The target is dihydroneopterin aldolase, a folate biosynthesis enzyme, from Candidatus Kinetoplastibacterium. The binder is a nanobody (VHH) of 126 residues. All structures and binding effects described here are inferred by computation, not observed in experiments.

Target sequence: MKFSRKILIHDLIIESSVGILEREINNKQQIKIAAILKLESSDTNIDDIKHVLDYRQVVEIITKITTSKHFGLIETLSYNISDELMNTFPEIISLKMTITKFNVFSNCKNISIEEKYYR

Starting nanobody: QVQLVESGGGLVQAGGSLRLSCAASGNISDFLYAGWYRQTPGSQRELVATILVLTTGFAGNTNYVDSVKGRFTISGDNAKNTVYLQMSSLKPEDTAVYYCNLRKAGYSSDSRYLYWGQGTQVTVSS

The predicted pose of the binder on its target:
């Protein structure tokens, strides 16, 4: 039986150094990262981690990149994460990345960017 | 600053084995990938093998150039801060200077994220 798989990483909360504002350059802030990984079609289901994309590795890669340096723009962070994931896991055919900043404006709960990446 | 020191190179007959080691002066888990490259005179450096580095140690996610698949194995020891390349069934065409590489998170082509060792010579005689 053929199937397609998505891995949904919902709300990773990561304390990160991001932003171009003076108050952001020297202070970490929490951001939220969500990712949807669309995988190649398969007809094989084996109960062994060696035969599936290990989502623990995905979470660690996202976290390691997000905390690796200061990113001025969350768009740049999104591209960096997505490029690494697409290079690390050939079975990902497309990837949707959503990154949210909180408390950007007093009258707006949060701001997100959403980008979709294709092979 | 990270310094990388390769060792284990030398002269070996075809069909023989060598194990290359790369000791890092900094914490290897600060990096995303470790790898081995090789270069012959007059050519560009060629990727040989890479391994994903996680905070818990080296993951099983490895990549090899086709010419070494089944003969070379990349591994690491997080406690010793060291990356290895086990080379078996060596051929004269494997003769090259072998370089260890560590890469931080970021674009793979950005040299600011790349750290190289000095290289170790491997010579395979027929």
């Amino acid at each position: 039986m053929k199937f397609s798989r998505k891995i949904l990483i919902h709300d990773l909360i990561i304390e990160s150094s991001v932003g171009i504002l003076e108050r952001e350059i020297n202070n970490k802030q929490q951001i939220k990262i969500a990712a949807i990984l669309k995988l190649e079609s398969s007809d094989t289901n084996i109960d062994d981690i060696k035969h599936v994309l290990d989502y623990r590795q995905v979470v660690e890669i996202i976290t390691k990149i997000t905390t690796s340096k200061h990113f001025g723009l969350i768009e740049t962070l999104s591209y960096n994460i997505s490029d690494e994931l697409m290079n690390t896991f050939p079975e990902i055919i497309s990837l949707k990345m959503t990154i949210t900043k909180f408390n950007v404006f007093s009258n707006c709960k949060n701001i997100s960017i959403e980008e979709k990446y294709y092979r | 600053q990270v310094q990388l020191v390769e060792s284990g190179g030398g002269l070996v007959q075809a069909g023989g084995s060598l194990r290359l080691s790369c000791a890092a002066s900094g914490n290897i888990s600060d990096f995303l990938y470790a790898g081995w490259y090789r270069q012959t005179p007059g050519s560009q450096r060629e990727l040989v093998a890479t391994i994903l580095v996680l905070t818990t140690g080296f993951a099983g996610n490895t990549n090899y150039v086709d010419s070494v698949k089944g003969r070379f194995t990349i591994s690491g020891d997080n406690a010793k801060n060291t990356v290895y390349l086990q080379m078996s069934s060596l051929k004269p065409e494997d003769t090259a200077v072998y370089y260890c590489n560590l890469r931080k998170a970021g674009y793979s082509s950005d040299s600011r994220y790349l750290y190289w060792g000095q290289g170790t010579q491997v010579t395979v005689s027929s």

The site is mostly helical, comprising target Q57 to S68 and Y79 to T88, with adjoining loop residues such as K69. Numbering is sequential along each chain and follows no antibody scheme. Mutations always refer to the binder. Each design is compared with the reference, the best design up to that point, beginning with the starting nanobody.

## Design 1

Y107->F in CDR3 is predicted to be tolerated. Phenylalanine rests against target Y79 and N80 just as tyrosine does, suggesting that the hydroxyl adds little in this pose. The reference is unchanged.

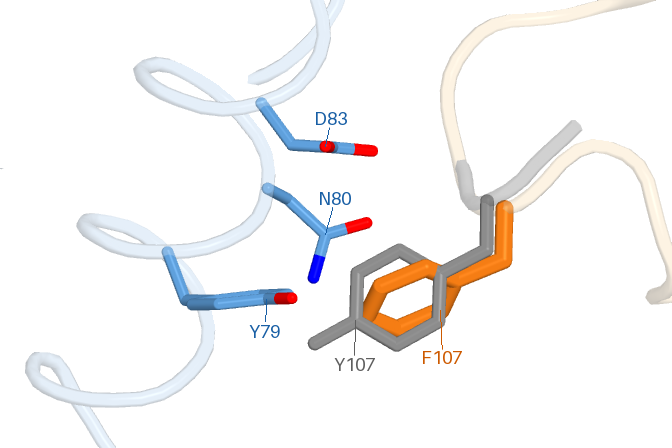
Y107->F near target Y79, N80 and D83, with the old side chain gray, the new one orange and target residues blue. In every panel, a dashed line is a polar contact in that particular model; the discussion ignores those that don't recur across predictions.

## Design 2

V53->I in CDR2 is predicted to be advantageous. Both residues make a backbone hydrogen bond to target K64. Elsewhere, binder L52 gains contact with target T88 and binder A105 with K64, while binder Y113 loses its hydrogen bond to target K69. The larger side chain may help by subtly reseating the loops. This design becomes the reference.

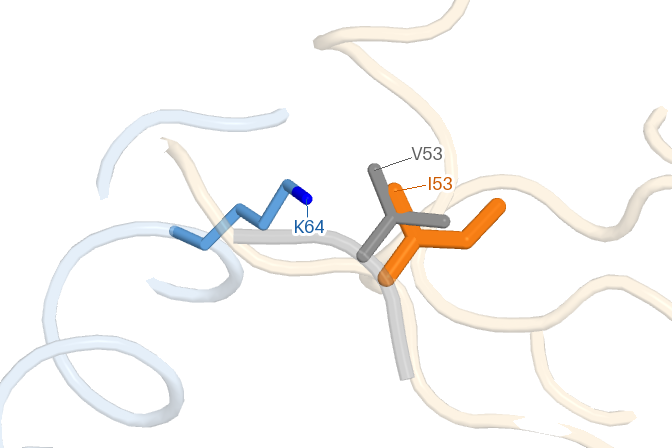
V53->I beside target K64.

## Design 3

Combining F31->H in CDR1 with G106->A in CDR3 is predicted to be damaging. Histidine preserves the backbone hydrogen bond to target K64, whereas alanine trades glycine's backbone hydrogen bond to target K69 for a packing contact. Reduced loop flexibility or a more polar ring could be responsible. Neither mutation is kept.

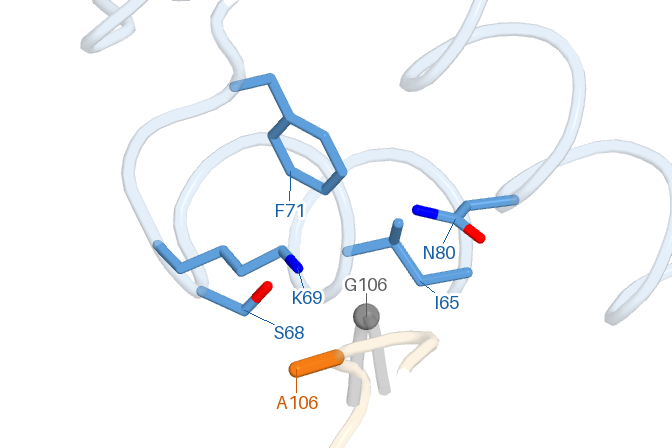
G106->A among target I65, S68, K69, F71 and N80.

## Design 4

L54->F in CDR2 and Y107->R in CDR3 are together predicted to be damaging. In the reference, binder L54 lies against target Q57 and E60, and binder Y107 now against target K69. The variant has no reliable pose, so its contacts are unknown. A bulky ring might crowd the helix, or arginine might be repelled by the lysine. The reference stands.

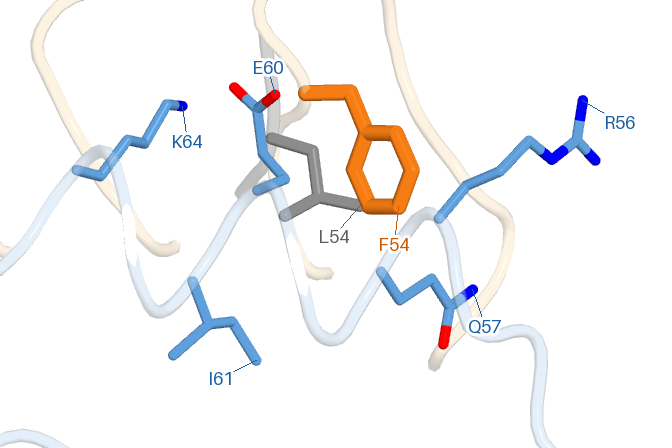
L54->F near target Q57, E60, I61 and K64.

## Design 5

For S29->R in CDR1 with A105->S in CDR3, the predicted effect is strongly damaging. Beforehand, binder S29 makes a backbone hydrogen bond to target K64, while binder A105 touches target K64 and I65 and bonds through its backbone to S68. The variant cannot be placed with confidence, leaving the cause unresolved. The pair is not adopted here.

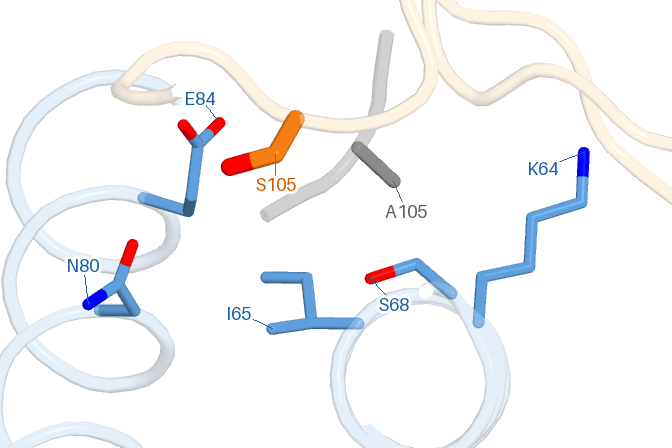
A105->S near target K64, I65, S68, N80 and E84.

## Design 6

Y33->R in CDR1 with T56->S in CDR2 is predicted to be advantageous. Arginine retains tyrosine's hydrogen bond to target T88 and adds a salt bridge to target E84, although binder L52 loses contact with T88. Position 56 has no lasting target contact in either form. The new charge pair is therefore the likelier explanation, though it is not tested alone. Both mutations enter the reference.

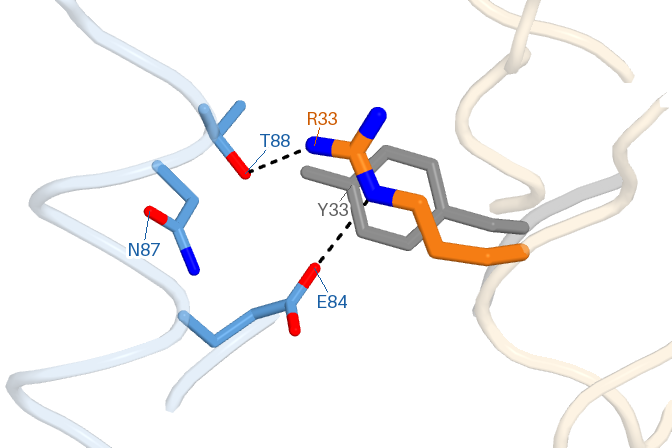
Y33->R facing target E84, N87 and T88.

## Design 7

The reversion R33->Y, combined with K104->E in CDR3, is predicted to be damaging. Tyrosine keeps the hydrogen bond to target T88 but cannot form the salt bridge to target E84. Binder K104 has no persistent contact, while its replacement grazes E84, bringing like charges together. Binder L32 also loses contact with target I65. Both mutations plausibly make the binder less suited to this acidic patch, and neither is retained.

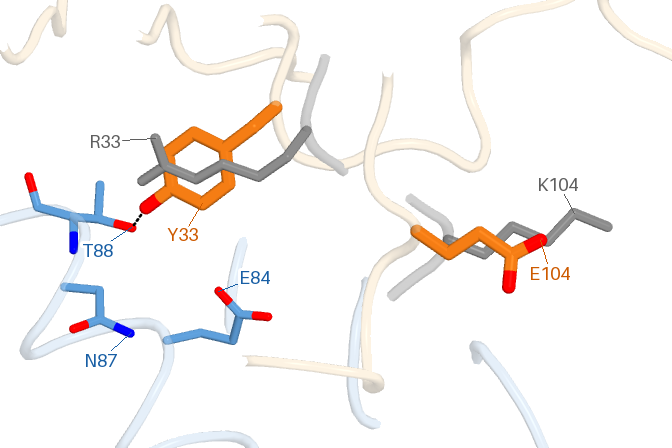
R33->Y and K104->E with target E84, N87 and T88.

## Design 8

F58->L in CDR2 is predicted to be tolerated. Neither side chain consistently reaches the target. Binder L52 and T55 gain packing on target Q57 and E60, respectively, and the hydrogen bond from framework N61 to Q57 switches to a backbone bond. With no net benefit, the reference keeps F58.

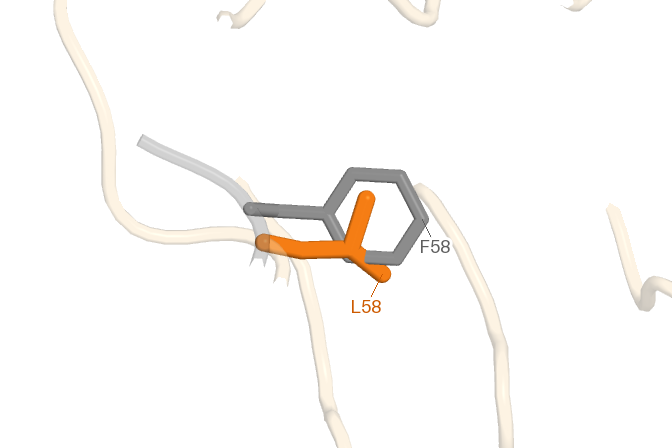
F58->L, with no target residue close enough to be drawn.

## Design 9

L114->Q in CDR3 is predicted to be tolerated. Position 114 makes no sustained target contact before or after, which may explain why a polar residue is acceptable. Neighboring Y113 gains contact with target K69, but the reference is unchanged.

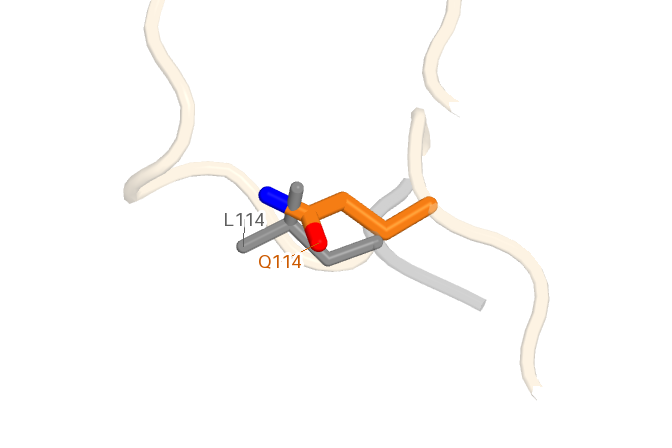
L114->Q, with no target residue near enough to show.

## Design 10

Pairing L52->W in CDR2 with Y107->R in CDR3 is predicted to be strongly damaging. In the reference, binder L52 sits against target I61 and binder Y107 against target K69. No dependable pose emerges for the variant. Tryptophan may be too large for the space beside I61, but its effect cannot be separated from the arginine's. Both are discarded.

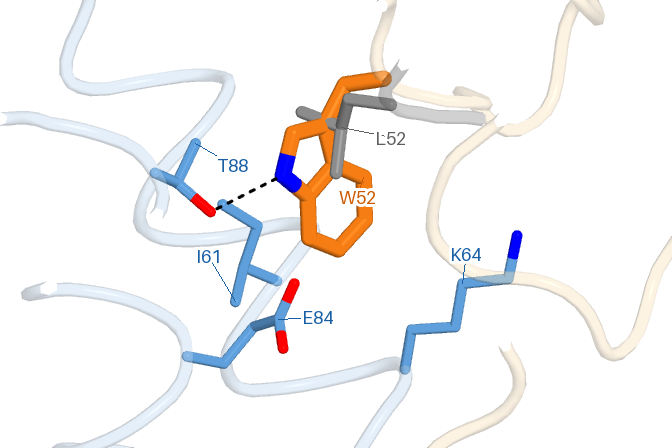
L52->W near target I61, K64, E84 and T88.

## Design 11

S29->R and A105->S, applied to a reference that now carries R33 and S56, are predicted to be advantageous. Arginine maintains the backbone hydrogen bond to target K64. Serine gives up alanine's packing on target I65 and hydrogen-bonds to target S68 through its side chain instead of its backbone. Target K69 exchanges binder Y107 for Y113 as a packing partner.

The contrast with design 5 shows that the background matters. Possibly the R33 salt bridge steadies the pose enough for these mutations to help. This design becomes the reference.

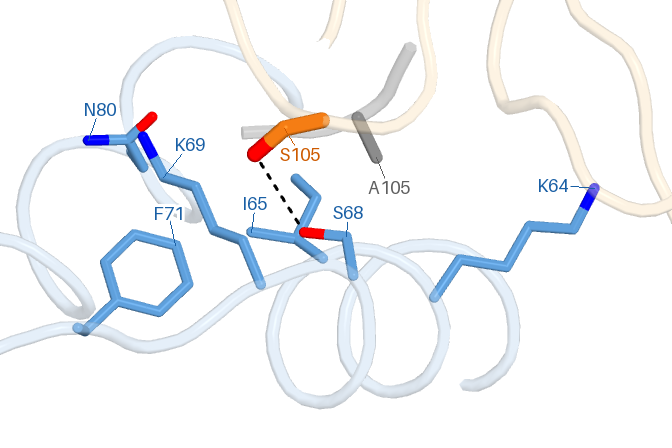
A105->S among target K64, I65, S68, K69, F71 and N80.

## Design 12

F58->L, applied to the updated reference, is predicted to be strongly damaging. Position 58 again has no stable target contact, yet hydrogen bonds are lost from binder S105 to target S68 and from framework N63 to the backbone of target N87. Framework N61 gains one to the backbone of target T88. The effect appears indirect and, given design 8, dependent on the background. F58 stays.

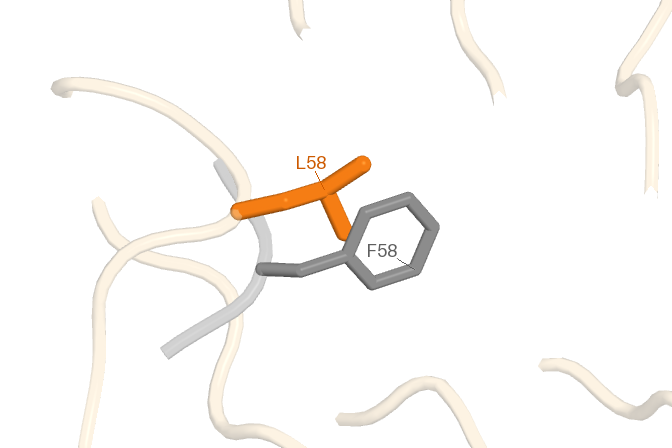
F58->L, with no target residue within drawing range.

## Design 13

F31->L in CDR1 with L54->T in CDR2 is predicted to be strongly damaging. Position 31 keeps its backbone hydrogen bond to target K64, but the shorter threonine only brushes target Q57 and E60, where leucine packs. Despite new contacts at binder L52, the hydrogen bonds from binder R29 to K64 and from binder N63 to target N87 disappear. Smaller side chains may loosen the fit along the helix. The reference is retained.

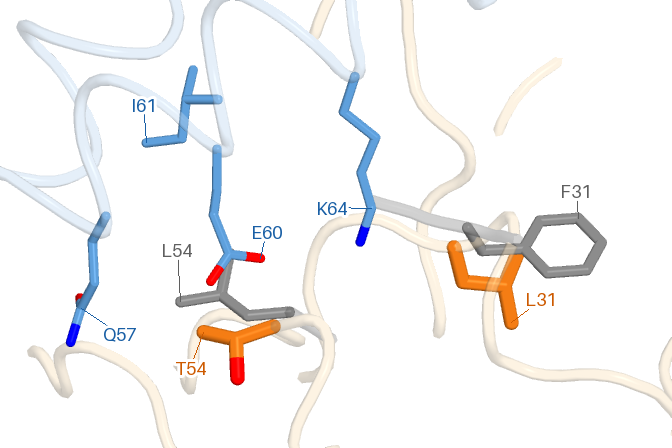
L54->T and F31->L beside target Q57, E60, I61 and K64.

## Design 14

Together, F31->Y in CDR1 and Y107->R in CDR3 are predicted to be advantageous. Y31 preserves the backbone hydrogen bond to target K64. In this reference, binder Y107 lies against target E84 and N87. Arginine keeps the N87 contact and adds a salt bridge to target D83 and a backbone hydrogen bond to E84.

These acidic surroundings may suit arginine better than the K69 neighborhood of designs 4 and 10, although the accompanying mutations also differ. Both mutations join the reference.

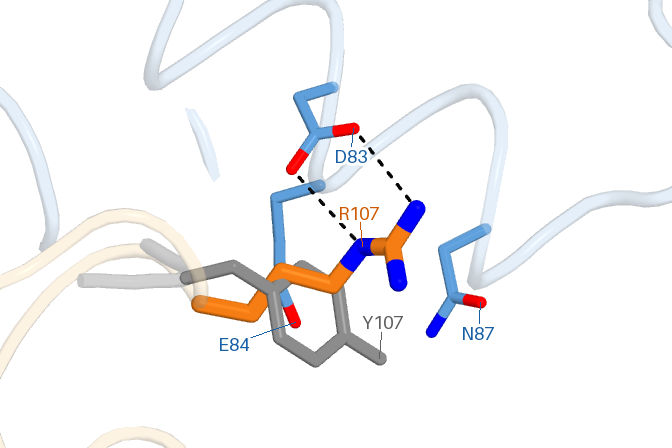
Y107->R facing target D83, E84 and N87.

## Design 15

Y31->R in CDR1 is predicted to be strongly damaging. Tyrosine makes a backbone hydrogen bond to target K64, whereas the arginine variant yields no trustworthy pose. Losing the ring and placing a positive charge near the lysine are both plausible causes. Y31 is kept.

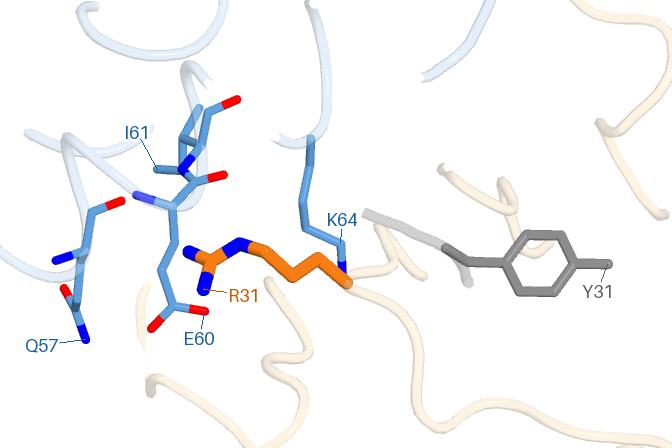
Y31->R laid onto the earlier design's pose, near target Q57, E60, I61 and K64.

## The final design

Design 14 is the best overall. It carries S29->R, F31->Y, Y33->R, V53->I, T56->S, A105->S and Y107->R. Its interface is modelled with confidence, and it is predicted to bind far better than the starting nanobody.

Final nanobody: QVQLVESGGGLVQAGGSLRLSCAASGNIRDYLRAGWYRQTPGSQRELVATILILTSGFAGNTNYVDSVKGRFTISGDNAKNTVYLQMSSLKPEDTAVYYCNLRKSGRSSDSRYLYWGQGTQVTVSS

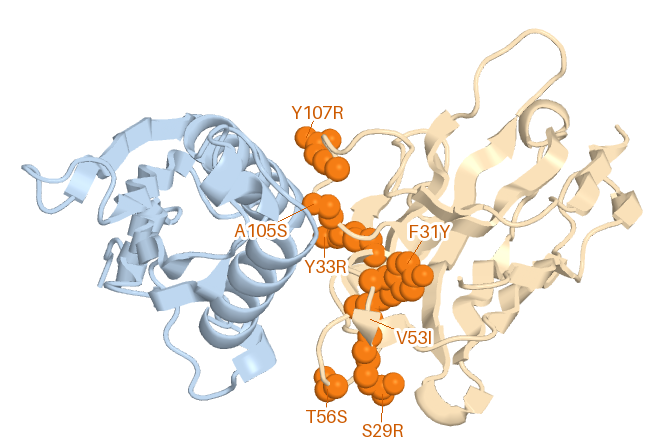
The final complex, with the target pale blue, the binder pale orange and side chains that differ from the start as orange spheres.

## What the target wants

The predictions favor positive charge facing target D83 and E84, supplied by binder R33, R103 and R107. Around target K64, they favor backbone hydrogen bonds from binder positions 29, 31 and 53, with tyrosine or phenylalanine at 31 and isoleucine at 53. Medium-sized hydrophobic residues, binder L32, L52 and L54, cover the helix from target Q57 to I65. Neutral polar side chains complete the interface: binder T55 bonds to target E60, S105 to S68, and framework N61 and N63 to Q57 and N87.

The predictions disfavor arginine at binder position 31 and, in the later background, leucine at 58. Bulky rings at 52 or 54, threonine at 54, histidine or leucine at 31, glutamate at 104 and alanine at 106 also warrant caution, though each appears only alongside another mutation. Because identical mutations can fare differently as the binder changes, each is best judged in the design that will carry it.